The target was the Streptomyces protein SsgG.

Target sequence: MSRPDLALNICLTLAVSSDLHVRVPVRFSYVCADPYAVQISFNITADRKVHWTFARELLAQGMKAAVGLGDIRIAPIESLLDQRFSIELEPPDGFARLEGPVAPIKAWIAKTHEVVPAGSEAGLVDIDRFLEEILTS

Starting nanobody (VHH), numbered sequentially along the chain: QVQLVESGGGLVQAGGSLRLSCAASGFTFPPFFMAWYRQAPGKEREWVAAISVFDGETKYADSVKGRFTISRDNAKNTVYLQMNSLKPEDTAVYYCYVYSFRGYWGQGTQVTVSA

All structures, and all judgments of whether binding rose, fell or held, were computed rather than measured.

In the model, F101S appeared to leave the binder far worse at binding SsgG. In CDR3, F101 had packed against target V50, W52, P91 and A96 and formed a backbone-to-backbone hydrogen bond with target F95. The serine variant had no reliable pose, suggesting that a small polar side chain could not fill this hydrophobic patch.

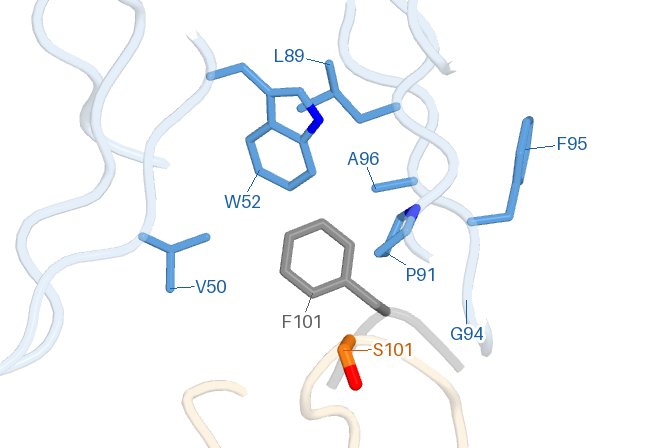
F101S laid onto the parent pose near target V50, W52, P91 and A96, with the old side chain gray, the new one orange and target residues blue. Here and below, any dashes link polar atoms that lie close in one sampled model; the discussion ignores those that don't recur across predictions.

F54V was predicted to make a looser binder than the parent sequence. The CDR2 phenylalanine had covered target V24, P25 and I44. Valine may have been too short to span them, although the variant's placement was uncertain.

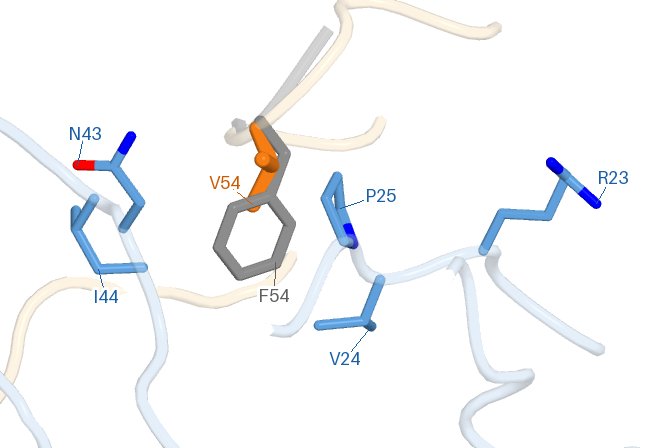
F54V with target V24, P25 and I44.

The S52N variant's affinity was estimated to be higher than that of the parent sequence. Serine in CDR2 had only grazed target V22 and R23, whereas asparagine packed against V22 and hydrogen-bonded to the R23 backbone. The longer amide probably reached a strand backbone that the hydroxyl could not. S52N was carried forward.

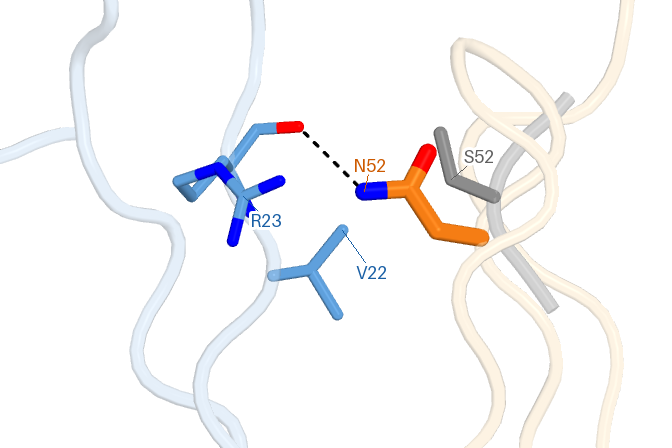
S52N with target V22 and R23.

With K59I and Y99V applied, binding was expected to fall sharply. Framework K59 had rested on target L20, while Y99 in CDR3 had packed against target L14 and hydrogen-bonded to the F95 backbone. No dependable pose emerged. Both replacements were shorter and β-branched, so either could have lost the necessary reach.

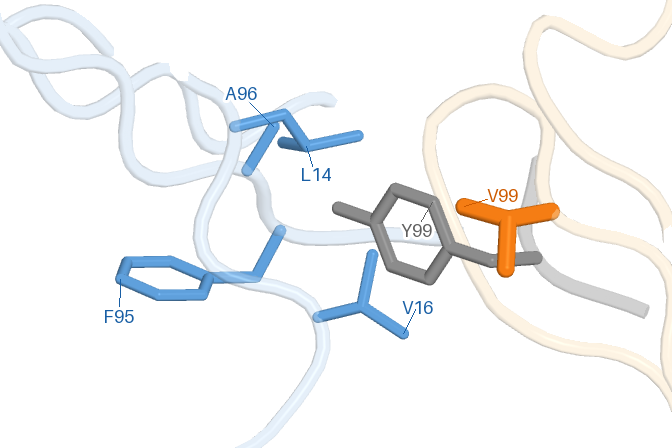
Y99V with target L14, V16, F95 and A96.

F29M with F101G appeared to leave the modelled binder much worse at binding. F29 in CDR1 had touched target V50, and F101 had occupied the patch around target W52. The variant could not be placed confidently. Removal of the F101 ring was a plausible cause, given the serine result, but F29M was not tested alone.

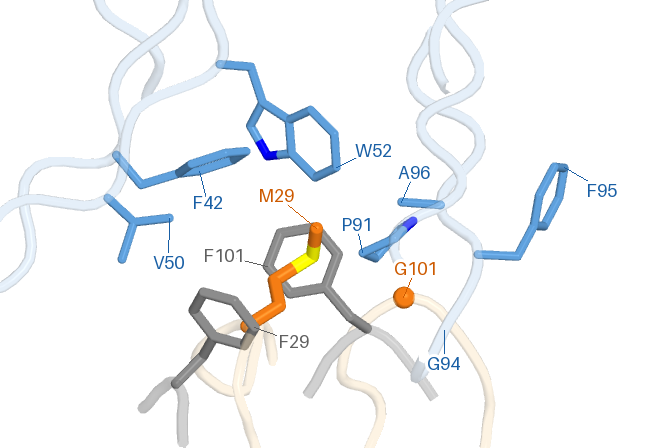
F101G and F29M with target F42, V50, W52 and P91.

F29P with D55H was predicted to make a far looser binder than the parent sequence. The substitutions removed the ring that met target V50 and the CDR2 carboxylate that formed a salt bridge with target R23. Proline may also have distorted CDR1, but no credible pose was available to distinguish these explanations.

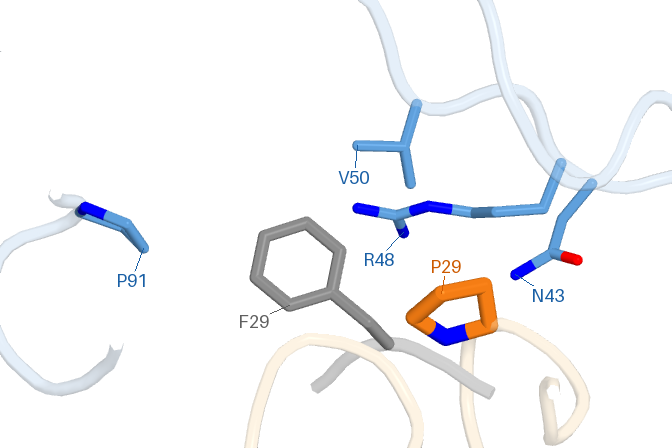
F29P with target N43, R48, V50 and P91.

The affinity of the N52E and R102G variant was estimated to be far below that of the parent sequence. N52 had engaged target V22 and the R23 backbone, while R102 in CDR3 had only brushed target D93 and G94. The pose became uncertain. Glutamate's inability to donate a side-chain hydrogen bond and glycine's flexibility could both have contributed.

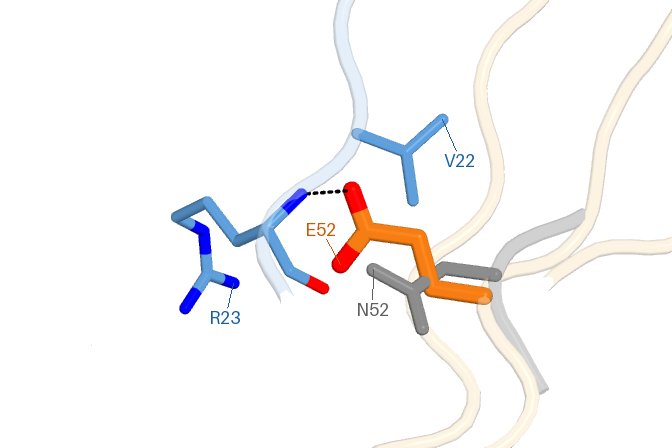
N52E with target V22 and R23.

When P30L and Y99F were applied, computed binding went up. Leucine in CDR1 kept proline's contact with target I44 and added T45. F99 gave up the hydrogen bond to target F95 but stayed on L14 and gained A96, while binder F101 lost target V50. Broader nonpolar packing may have outweighed the losses, though neither substitution could be credited alone. Both were retained.

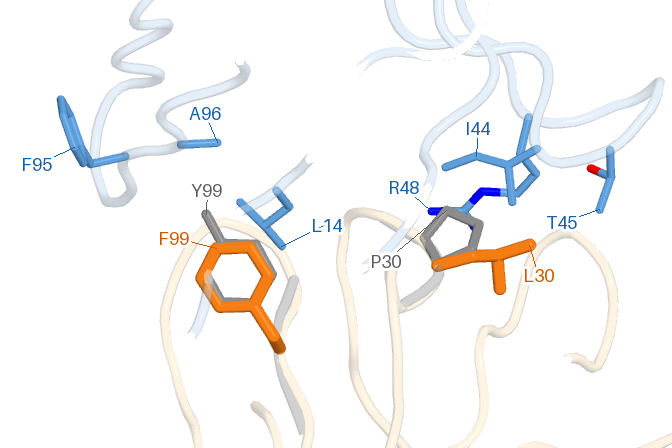
Y99F and P30L with target L14, I44, T45 and A96.

In the model, F99D appeared to leave the binder worse at binding. The ring had lain against target L14 and A96, but aspartate scarcely reached L14, although binder F32 picked up the A96 contact. A short, charged side chain probably suited this nonpolar surface poorly.

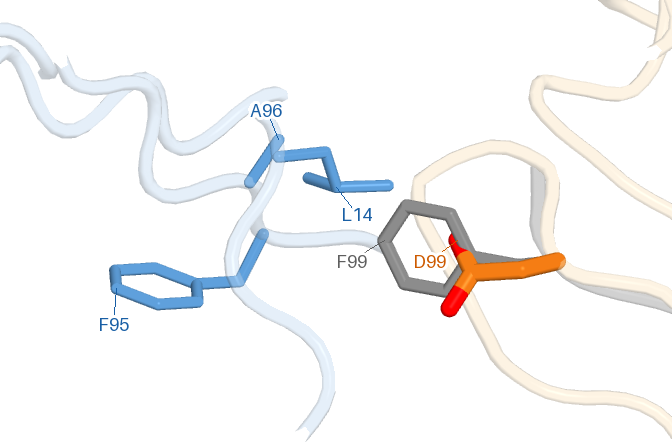
F99D with target L14, F95 and A96.

F29I with F101L was predicted to make a much looser binder than the parent sequence. I29 kept target V50 but lost P91. L101 met target V50 and W52 but lost F42, P91, G94, A96 and the backbone hydrogen bond with F95, while binder R102 settled against target D93. Hydrophobicity alone therefore seemed insufficient at one or both positions.

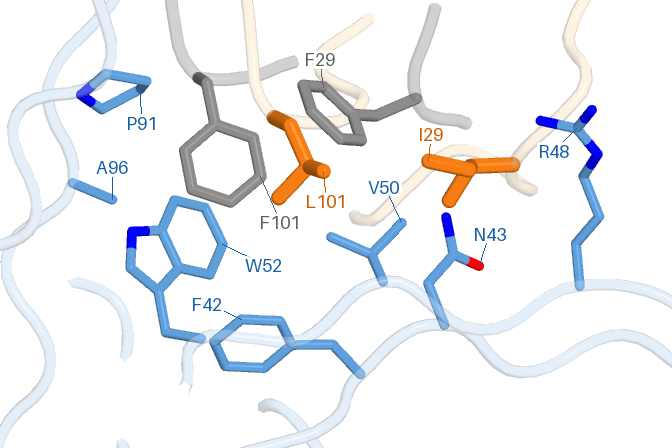
F101L and F29I with target F42, V50, W52, P91 and A96.

The variant carrying T28Q and F101G had an estimated affinity far lower than that of the parent sequence. T28 had hydrogen-bonded to target R48 through its backbone, which glutamine could in principle preserve, whereas glycine offered nothing to the patch around target W52. No reliable pose was found. As in the earlier glycine design, the missing ring was the likelier cause but was not isolated.

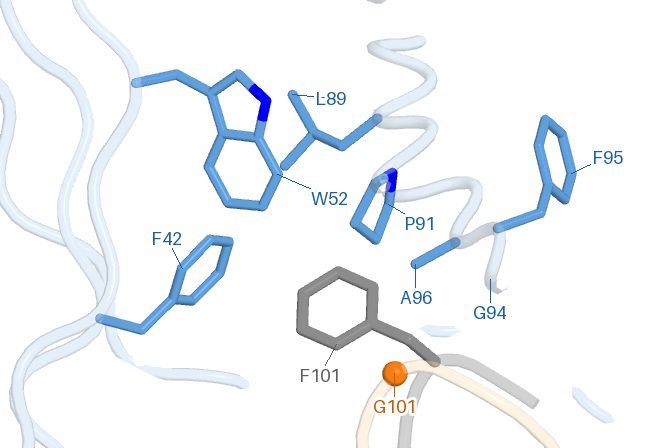
F101G laid onto the parent pose, with target F42, W52, P91 and A96.

With L30P and N52T applied, binding was expected to go down. The restored proline touched target I44 and R48 instead of I44 and T45. Threonine kept target V22 but lost the hydrogen bond to the R23 backbone. Elsewhere, binder F32 gained target I44, binder F101 regained target V50, and binder F54 lost target V24. The missing hydrogen bond, the repacking or both may have been responsible.

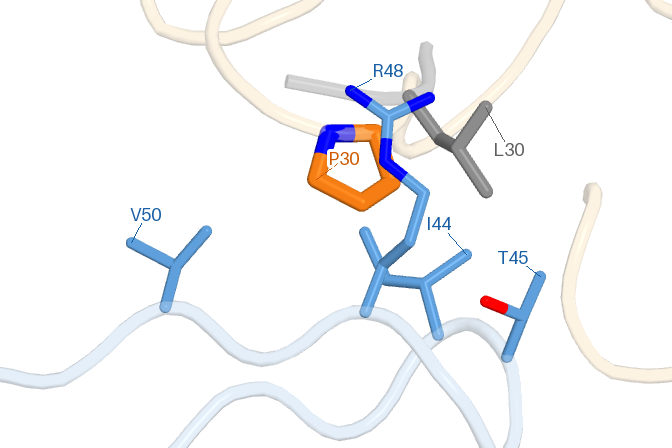
L30P with target I44, T45, R48 and V50.

F27Y with P31I appeared to leave the modelled binder better at binding. F27 had only skimmed target R48, and neither P31 nor the new residues contacted the target consistently, so their own contacts did not explain the result. Binder L30 gained target F42, perhaps through a change in CDR1 shape. Both substitutions entered the parent sequence.

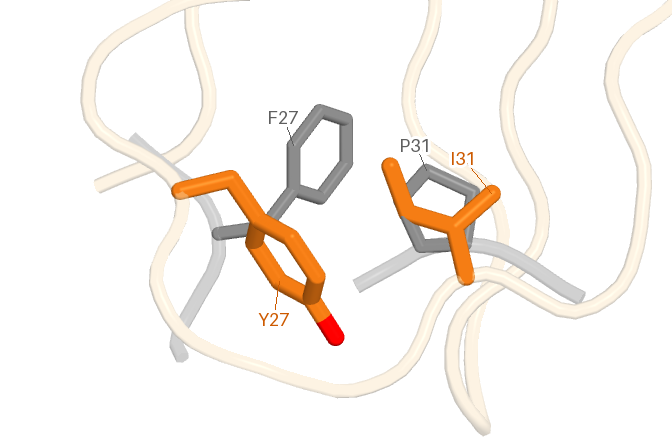
F27Y and P31I, with no target residue near enough to be drawn.

T28I with E57W was predicted to make a looser binder than the parent sequence. The I28 backbone preserved the hydrogen bond to target R48. In CDR2, however, the salt bridge from E57 to target R23 gave way to a glancing tryptophan contact with target H21. The lost charge pair was the more evident explanation, though T28I could have contributed.

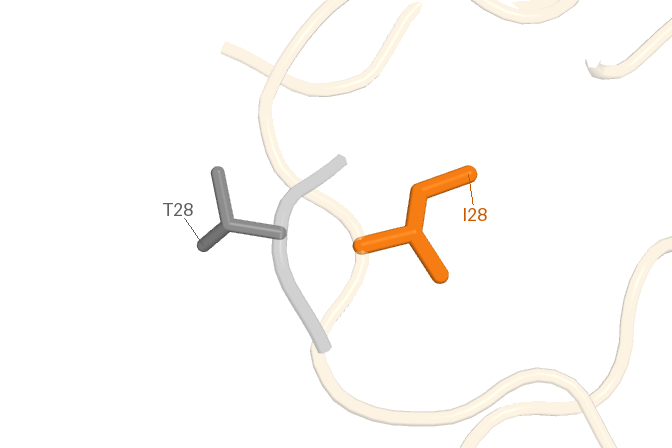
T28I, with the parent binder laid onto the new pose and no target residue near enough to be drawn.

The affinity of the F54L and D55N variant was estimated to be much lower than that of the parent sequence. F54 had covered target V24 and P25, and D55 had paired with target R23. The variant lacked a convincing pose. These seemingly conservative substitutions removed a ring and a charge, and either loss might have mattered.

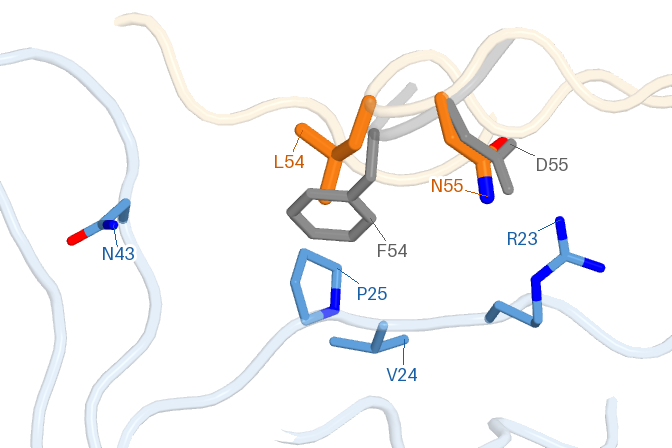
F54L and D55N laid onto the parent pose, with target R23, V24, P25 and N43.

When R102G was applied alone, computed binding fell. A marginal arginine contact with target D93 became a marginal glycine contact with F95. Binder K59 gained a hydrogen bond to the target H21 backbone and binder F101 packed against target F95, but binder T28 lost its hydrogen bond to target R48. These scattered changes suggested an indirect effect, possibly through a more flexible CDR3.

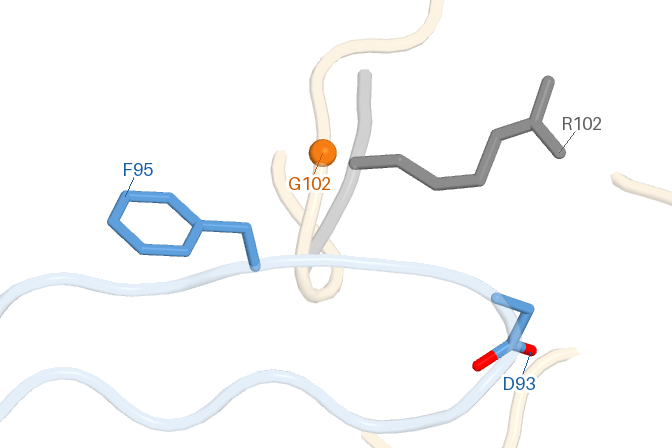
R102G with target D93 and F95.

The best design overall carried F27Y, P30L, P31I, S52N and Y99F. It was predicted to bind far better than the starting nanobody, with moderate confidence in the modelled interface.

Final sequence: QVQLVESGGGLVQAGGSLRLSCAASGYTFLIFFMAWYRQAPGKEREWVAAINVFDGETKYADSVKGRFTISRDNAKNTVYLQMNSLKPEDTAVYYCYVFSFRGYWGQGTQVTVSA

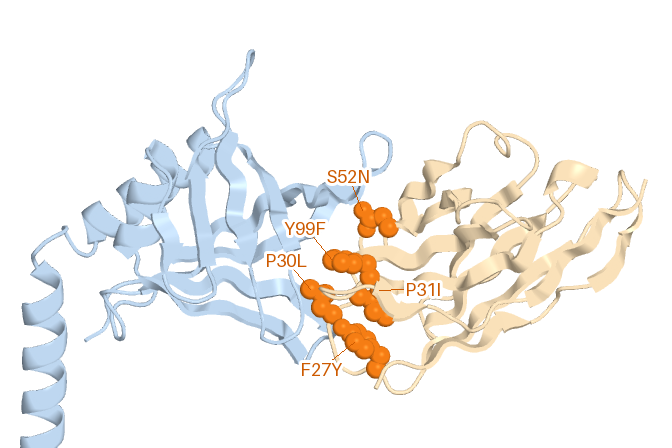
The final complex, with the target pale blue, the binder pale orange and side chains differing from the start as orange spheres.

The predictions favored broad hydrophobic coverage of the SsgG strands. Binder F101 lay on target W52, P91 and A96, binder F99 on target L14, and binder F54 on target V24 and P25, and single substitutions supported an aromatic ring at each position. Leucine at binder position 30, introduced only alongside Y99F, covered target F42, I44 and V50. Binder F32, F33, W47 and A50 extended the packing over target L14, V16, L20, V22 and V24 but were never varied.

Around target R23, the predictions favored polar partners: asparagine at binder position 52 for the backbone and, on the evidence of paired substitutions, acidic residues at 55 and 57 for the side chain. They disfavored smaller residues at binder positions 54 and 101, aspartate at 99 and glycine at 102, as well as every design that replaced F29 or removed a salt bridge to target R23.